The target was an Agenet-like domain-containing protein from Pseudomonadota. Its site comprised a group of β-strands and their connecting loops, where exposed aromatic and aliphatic side chains lay among acidic ones.

Target sequence: MKSKIFLAAGILAALVTSASAQTVGDWVLGNYKGGAYWFPGVVEKTGNGTVTVVYDDGDRETVGLTAVRPYDWMIGMKVECNFQGQGNWYPGTISALAGETIGIAYDDGDKETTKTGRCRSR

Starting binder, an 88-residue minibinder: NEDEKRAAIARFERKNQPEEPDMEGIIYNPEQVIEEFIRSTPPEEIERFLSDNGISEEEFRDIYREHVERRAERLRRRLERQRQEQEQ

The two are predicted to dock like this:
Amino acid sequence: MKSKIFLAAGILAALVTSASAQTVGDWVLGNYKGGAYWFPGVVEKTGNGTVTVVYDDGDRETVGLTAVRPYDWMIGMKVECNFQGQGNWYPGTISALAGETIGIAYDDGDKETTKTGRCRSR
Amino acid sequence: NEDEKRAAIARFERKNQPEEPDMEGIIYNPEQVIEEFIRSTPPEEIERFLSDNGISEEEFRDIYREHVERRAERLRRRLERQRQEQEQ
């Protein structure tokens, strides 16, 4: 019984690792500077246990494998965005999405068309 | 090199993708996604991008197709996972 549980857990872990592998050109969410938030970008390079991300705002960062995950933003998802680029971040819902152009319906009722590089998720 | 071309194409595509395409079109007809992108992007912008990066039209279409196929596969896996979670 105990060994069957360990084998099942091992199989699941291997599948998760394989499914999370990134390749050059993947659209991803990166954990910018190890903070609380994830930002959209593209994988530019992979290395020995590392991934280099070029974020939508133009910043570049080389991070470990756990600091990237597949880009999954779509209409209806919750994000936070830097309203009018003024440095304050407010929660909202994605109302439109076309490449790096994103429409936000903020929780307080405001709306904005902005860039994905001004938005982040948890 | 090849990785540099792949990364450059992926960034170009991301900046210039038209409105979120029909999810069914992404999953079942990646060539339609590619042609819509080419139609909606100014041709001089595409030509400049190819020239600046040393990419042929054939390389561009092949790599773009690969990227679209890979995103479609990730979407299929996500939708299947969501379906299984709803059945629990």

All structures were modeled, and every effect on binding reported here should be read as a prediction made from them.

In the starting complex, binder helix 1 lay against target V24, G25, W27 and V42 and formed salt bridges with target E44, D56 and E100. The following loop reached target L97, while helix 4 faced the target's A21–D26 and P70–M74 stretches. Mutations were made in the binder, and each mutant was built on and compared with the reference, the best design up to that point.

The first mutant combined A10S, R14N and E19P, and predicted affinity fell sharply. No reliable complex was obtained. In the reference, A10 of helix 1 rested on target G25 and made a backbone hydrogen bond to target W27. R14 lay against target W27, Y71 and E100, formed a salt bridge with target D56 and shared a backbone hydrogen bond with E100. The short, neutral asparagine probably could not replace that reach and charge, although the other two mutations may have contributed.

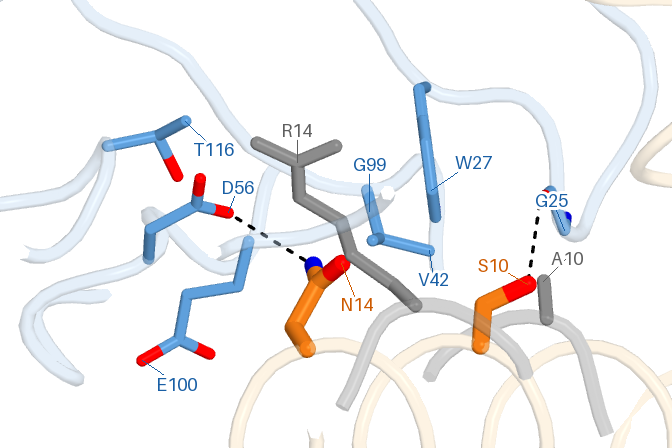
Binder R14N and A10S near target G25, W27, D56 and E100, with old side chains in gray, new ones in orange and target residues in blue. In every panel, a dashed line is a polar contact in that particular model; only those that persist from model to model count as bonds in the text.

R14Y with E20W left predicted affinity essentially unchanged, and the reference was kept. Y14 preserved the packing on target W27, Y71 and E100 and the backbone bond, and replaced the salt bridge with hydrogen bonds to target D56 and T116. A large, flat side chain with a polar tip thus appeared able to stand in for arginine. In the loop, W20 lost the backbone bond to target L97. Binder Q17 gained one to target G99, while binder K15 lost its salt bridge.

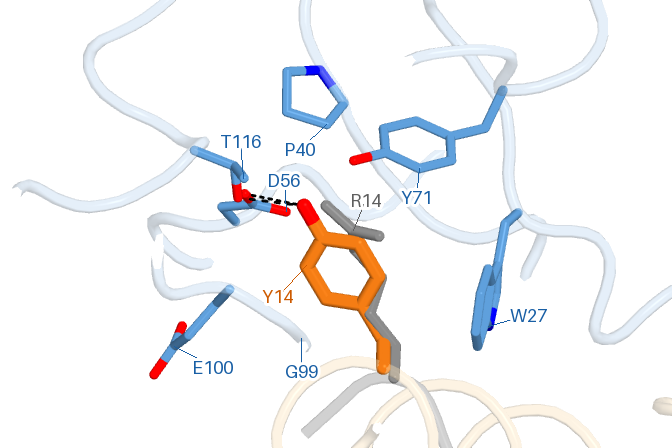
Binder R14Y among target W27, D56, Y71, E100 and T116.

The pair D3Y and K15R was expected to hurt binding. Y3, early in helix 1, touched target V24 just as the aspartate had. R15 kept a positive charge but only packed against target E100, where lysine had formed a salt bridge. That bridge had also disappeared in the previous mutant at no net cost, so its loss was an incomplete explanation.

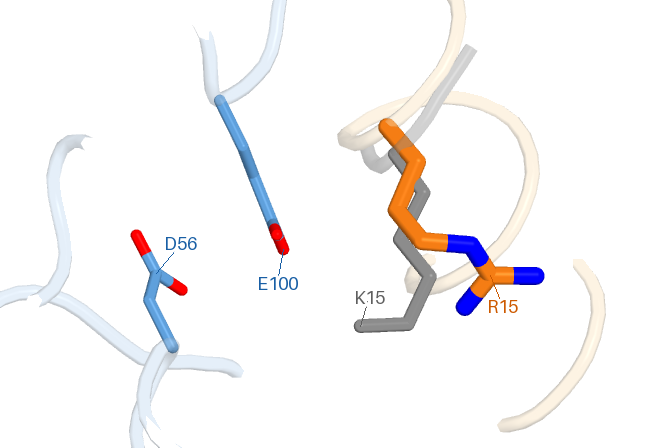
Binder K15R beside target D56 and E100.

With A10R, R11K and R74F, predicted affinity dropped steeply, and the binder could not be placed with confidence. Arginine put a long side chain where A10 had sat close to target G25. R11 had packed on target V42 and V54 and paired with target E44, which lysine might do less well. In helix 4, phenylalanine could not reproduce the polar bonds of R74 to target A21, Q22 and D26. These effects could not be separated.

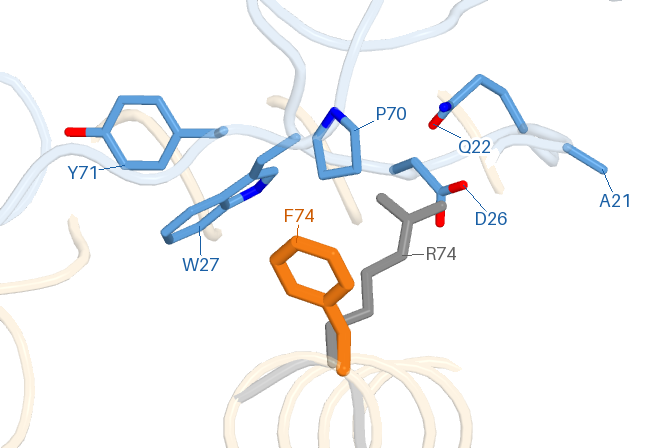
Binder R74F, laid onto the reference pose, near target A21, Q22, D26 and P70.

R6M together with R71H lowered predicted affinity. M6 in helix 1 packed on target V24, which the arginine had only grazed, but H71 in helix 4 lay against target D26 instead of W27. The binder shifted, R70 lost its hydrogen bond to target A21, and R74 lost contact with target Q22 and P70. The longer arginine at 71 may have helped hold helix 4 in register.

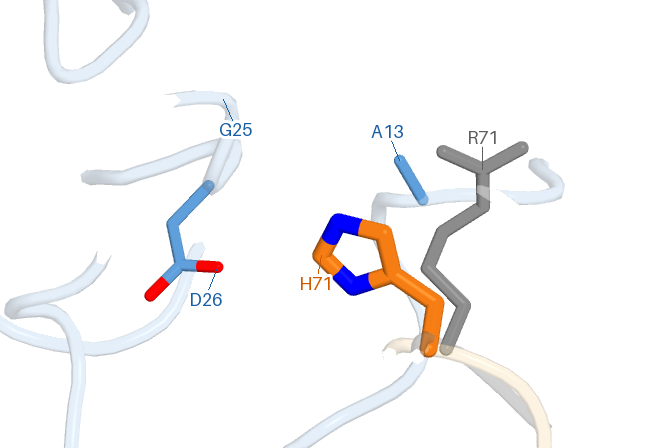
Binder R71H near target A13, G25 and D26, with the old binder laid onto the new pose.

R14Q and E19P were expected to hurt binding severely. The model gave no dependable pose. Glutamine, though longer than asparagine, still offered neither a charge for target D56 nor a broad face for target W27. E19 had only brushed target L97 and A98, but proline could have constrained the loop, so position 14 could not be blamed alone.

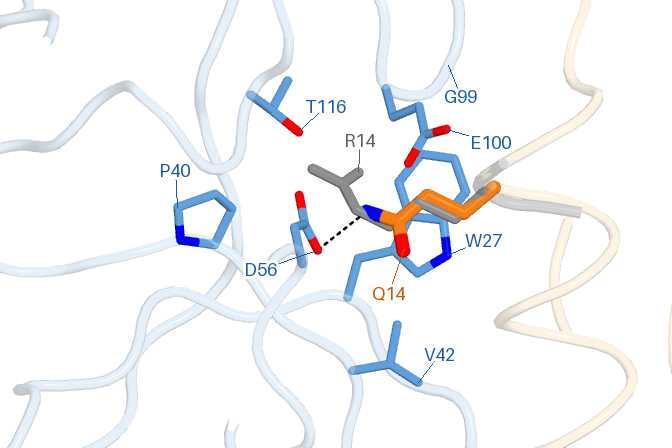
Binder R14Q near target W27, V42, D56 and E100.

For R71Y with R78H, the fall in predicted affinity was large. No convincing binding mode remained. Both mutations removed long, cationic side chains from helix 4, where R71 had lain on target W27, and R78 had packed on target D72 and M74 and hydrogen-bonded to the D72 backbone. The more rigid rings plausibly could not reach the same partners.

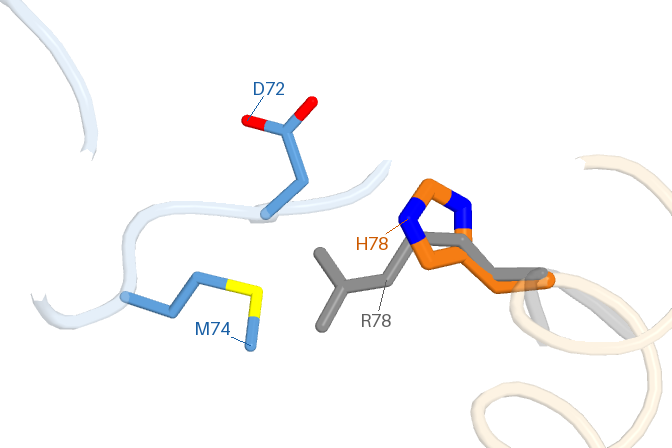
Binder R78H, laid onto the reference pose, beside target D72 and M74.

When A10I was paired with R71L, predicted affinity fell. The binder adopted a different pose, in which I10 touched target G25 and V42 but lacked the backbone bond to target W27. L71 left W27 for target A9, L12 and A13, in the hydrophobic N-terminal segment. Bulk at position 10 may have pushed helix 1 off the strand, and the new nonpolar contacts evidently did not compensate.

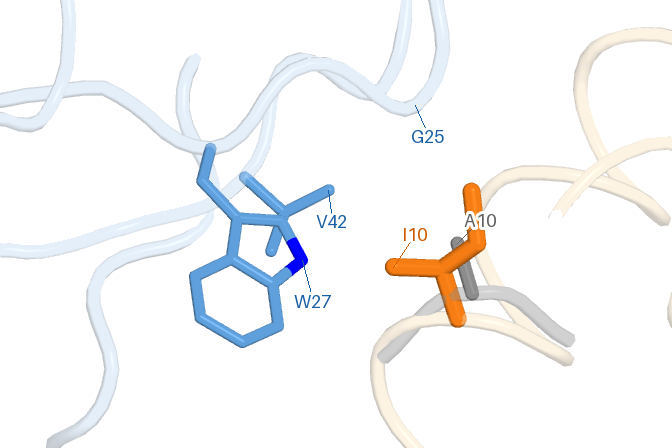
Binder A10I near target G25, W27 and V42, with the old binder laid onto the new pose.

A10W and M23R brought a steep decline in predicted affinity. The complex was too uncertain for contacts to be assigned. Tryptophan was probably too large for a position whose backbone approached target W27 closely. M23R also placed a charge in the loop, where methionine had lightly touched the nonpolar target M74.

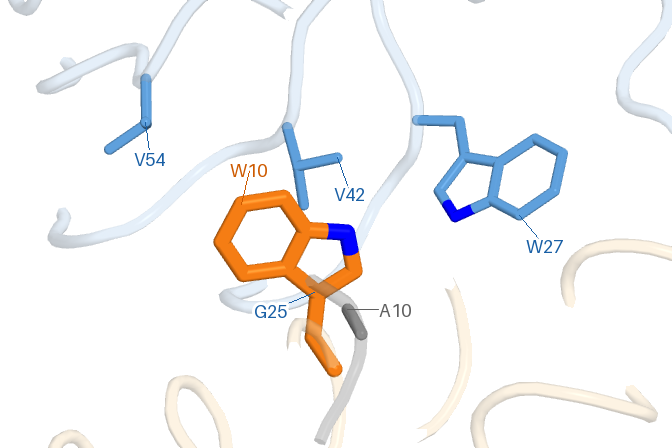
Binder A10W near target G25, W27, V42 and V54.

The combination of E19P and R70S was expected to hurt substantially. P19 packed on target A98, but S70 in helix 4 made no lasting contact, whereas R70 had hydrogen-bonded to target A21 and T23 and formed a salt bridge with target D26. Binder K15 also lost its bridge to target E100, and R74 its contacts with target Q22 and P70. Serine was presumably too short to maintain this polar network, though the proline may have shared responsibility.

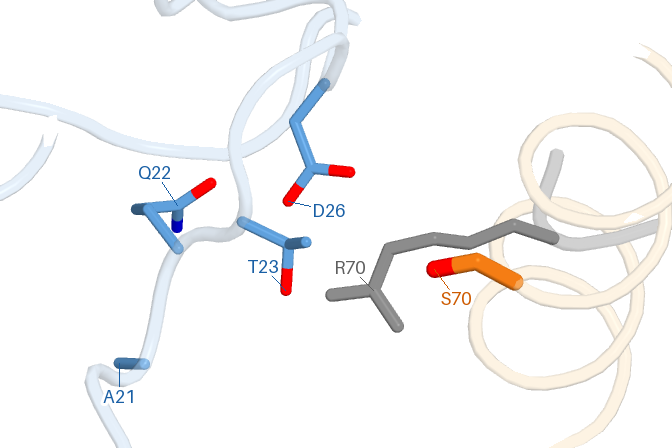
Binder R70S opposite target A21, Q22, T23 and D26.

A10N, R14I and E20L together reduced predicted affinity greatly. No trustworthy pose emerged. Asparagine enlarged the side chain facing target G25, and the branched isoleucine had no polar group for target D56. E20 had bonded to target L97 through its backbone, so the effect of leucine there was less clear.

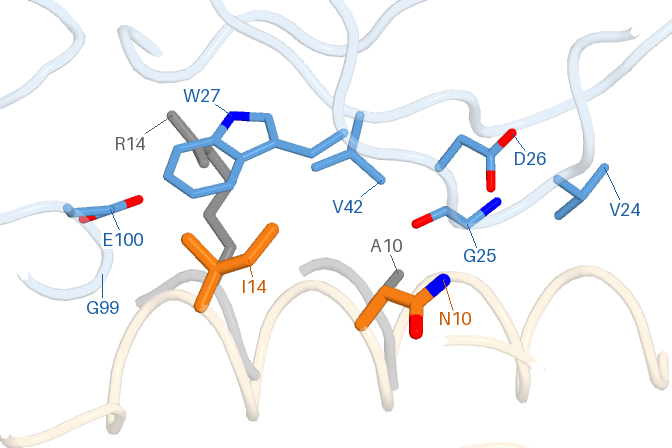
Binder R14I and A10N near target G25, W27, V42 and E100.

Predicted affinity for the D3V, R14L and R78A mutant was far below that of the reference. Its position on the target was unresolved. Valine might have suited target V24, but leucine could not bond with target D56, and alanine removed most of the side chain that had met target D72 and M74. Both binding helices probably lost support at once.

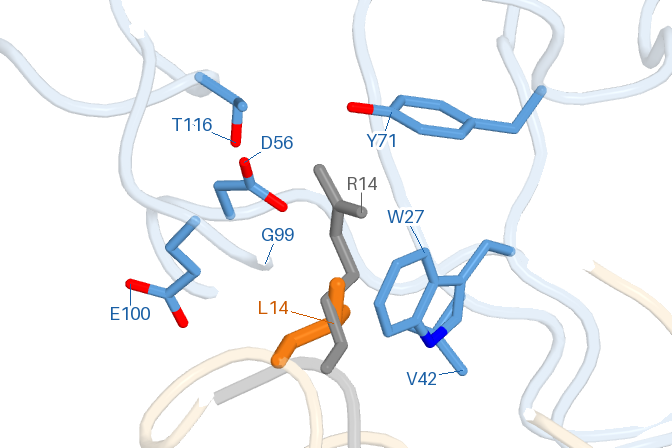
Binder R14L near target W27, D56, Y71 and E100.

The set A10V, R70T and R71D was expected to hurt binding heavily. Modeling yielded no well-defined complex. Valine added a β-branch beside target G25, threonine removed the charge that had paired with target D26, and aspartate brought a negative charge toward an already acidic surface. Any of these could have been responsible.

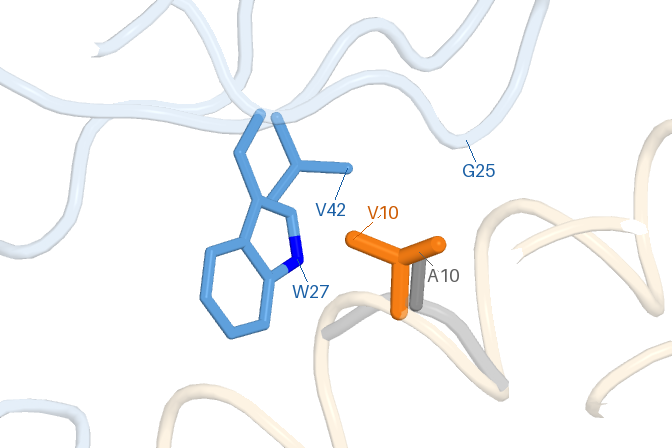
Binder A10V, laid onto the reference pose, near target G25, W27 and V42.

With E13R, Q17I and H67Q, predicted affinity rose, and this mutant became the reference. R13 in helix 1 packed on target W27 as the glutamate had. I17 in the loop traded W27 for light contact with target A98 and G99, and Q67 in helix 4 only skimmed target G25. The clearer gains were elsewhere: binder R71 added packing and a hydrogen bond to the backbone at target Y71, and binder L75 met target D72. The K15 salt bridge and the R78 hydrogen bond were lost. A more positive binder may have suited the acidic site, but no single mutation could be credited.

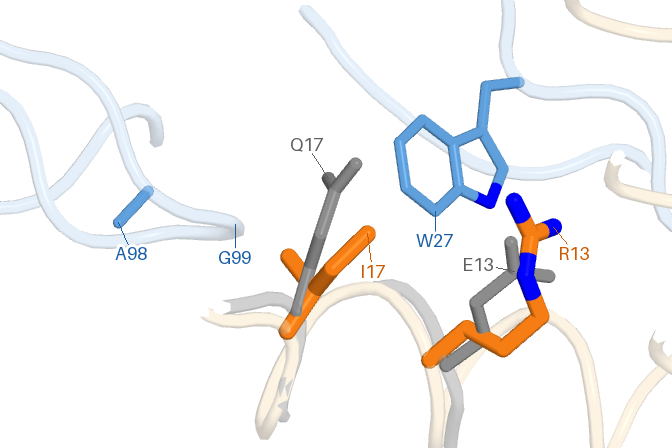
Binder Q17I and E13R near target W27, A98 and G99.

R6I with R71M decreased predicted affinity relative to the new reference. I6 kept the contact with target V24. M71 still lay on target W27 but lost both the packing and the hydrogen bond at target Y71. The pose shifted and binder L75 left target D72, which apparently outweighed a restored K15 salt bridge and closer packing by I17. Methionine seemed to mimic the stem of arginine without supplying its polar tip.

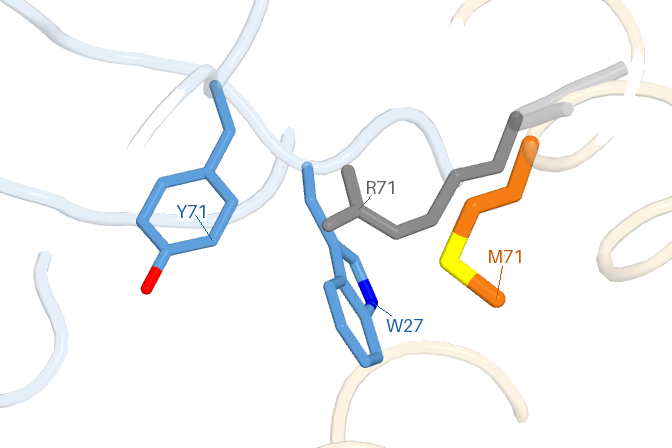
Binder R71M beside target W27 and Y71.

E19N, E20M and R71I were jointly expected to hurt. None of the new side chains held a stable contact. The two loop glutamates had been peripheral, but R71 had spanned target W27 and Y71. Although binder I17 gained packing on target A98, R70 lost its hydrogen bond to target T23, and L75 and R78 stopped packing on target D72, suggesting that helix 4 had loosened.

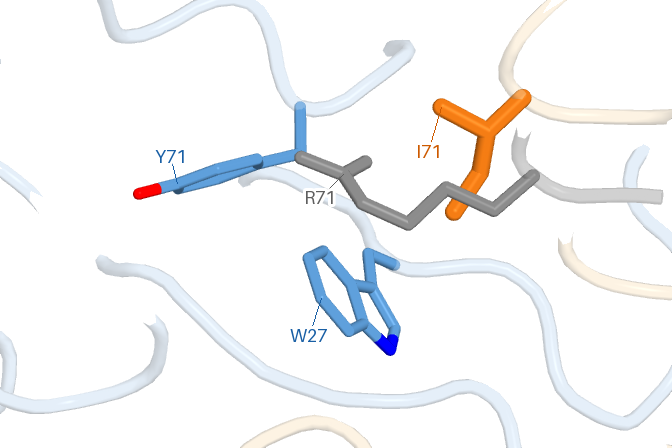
Binder R71I opposite target W27 and Y71.

A10G with R74N raised predicted affinity, and both were carried into the reference. G10 gave up the packing on target G25 but kept the backbone bond to target W27. N74 retained contact with target P70 while losing the hydrogen bond to target Q22 and the salt bridge to target D26, which were therefore dispensable in this setting. Binder K15 regained its bridge to target E100, I17 packed on target A98, and M23 packed on target M74. Smaller side chains may have let the binder settle closer, although neither mutation was tested alone.

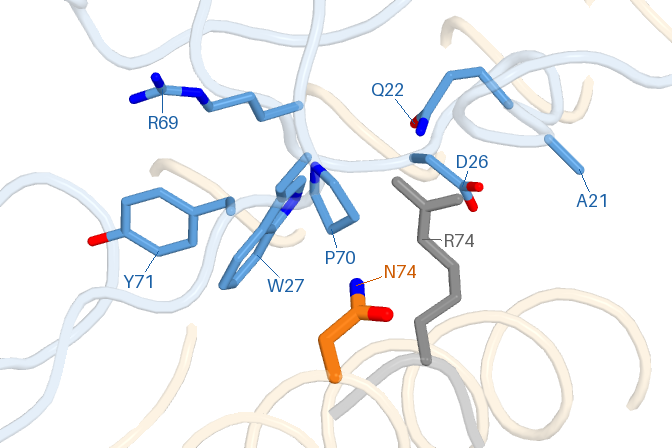
Binder R74N near target Q22, D26, W27 and P70.

R13V and E66R made no appreciable difference to predicted affinity, and they were not retained. V13 scarcely reached target W27, and position 66 in helix 4 stayed clear of the target. Binder R14 and R77 gained contact with target G99 and V16, respectively, while R71 lost its hydrogen bonds to the backbone of target Y71 and W73. Arginine at 13 thus seemed replaceable, at least with a positive charge added elsewhere.

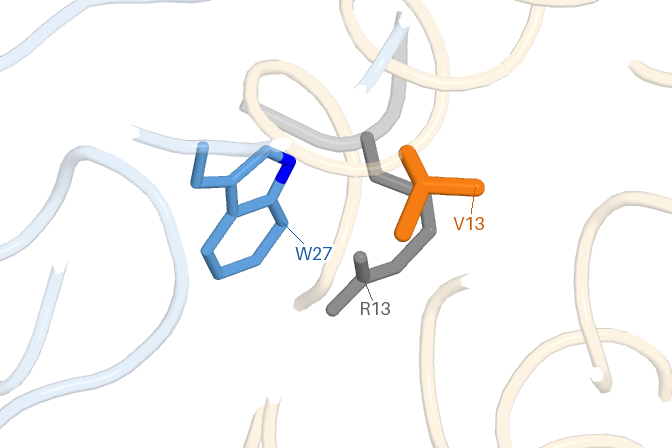
Binder R13V beside target W27.

The best design carried A10G, E13R, Q17I, H67Q and R74N. Its interface was modeled with confidence, and its predicted affinity was far above that of the starting binder.

Final binder: NEDEKRAAIGRFRRKNIPEEPDMEGIIYNPEQVIEEFIRSTPPEEIERFLSDNGISEEEFRDIYREQVERRAENLRRRLERQRQEQEQ

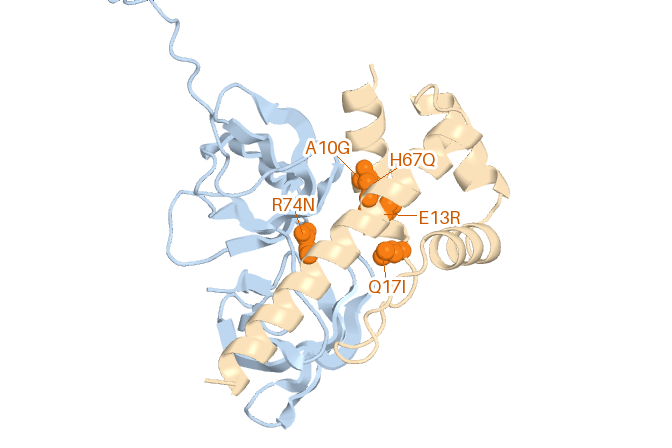
The final complex, with the target in pale blue, the binder in pale orange and side chains that differ from the start as orange spheres.

Overall, the predictions favored a binder that surrounded target W27 and met the nearby acidic residues with long, basic side chains. Because mutations were always combined, the preferences at individual binder positions remained inferences. Position 10 appeared to need glycine or alanine, allowing its backbone to approach W27; every mutant with a larger residue there fared worse. Position 14 called for a long side chain with a flat face and a polar tip for target D56, supplied by arginine or tyrosine but apparently not by amide or aliphatic residues.

On helix 4, arginine was favored at 70 for target D26, at 71 for target W27 and Y71, and at 78 for target D72 and M74, whereas asparagine sufficed at 74. In the best design, I17, M23, L75 and L79 added nonpolar packing around target A98 and M74. The predictions argued against bulk at 10, replacement of R70, R71 or R78 and, less certainly, proline at 19.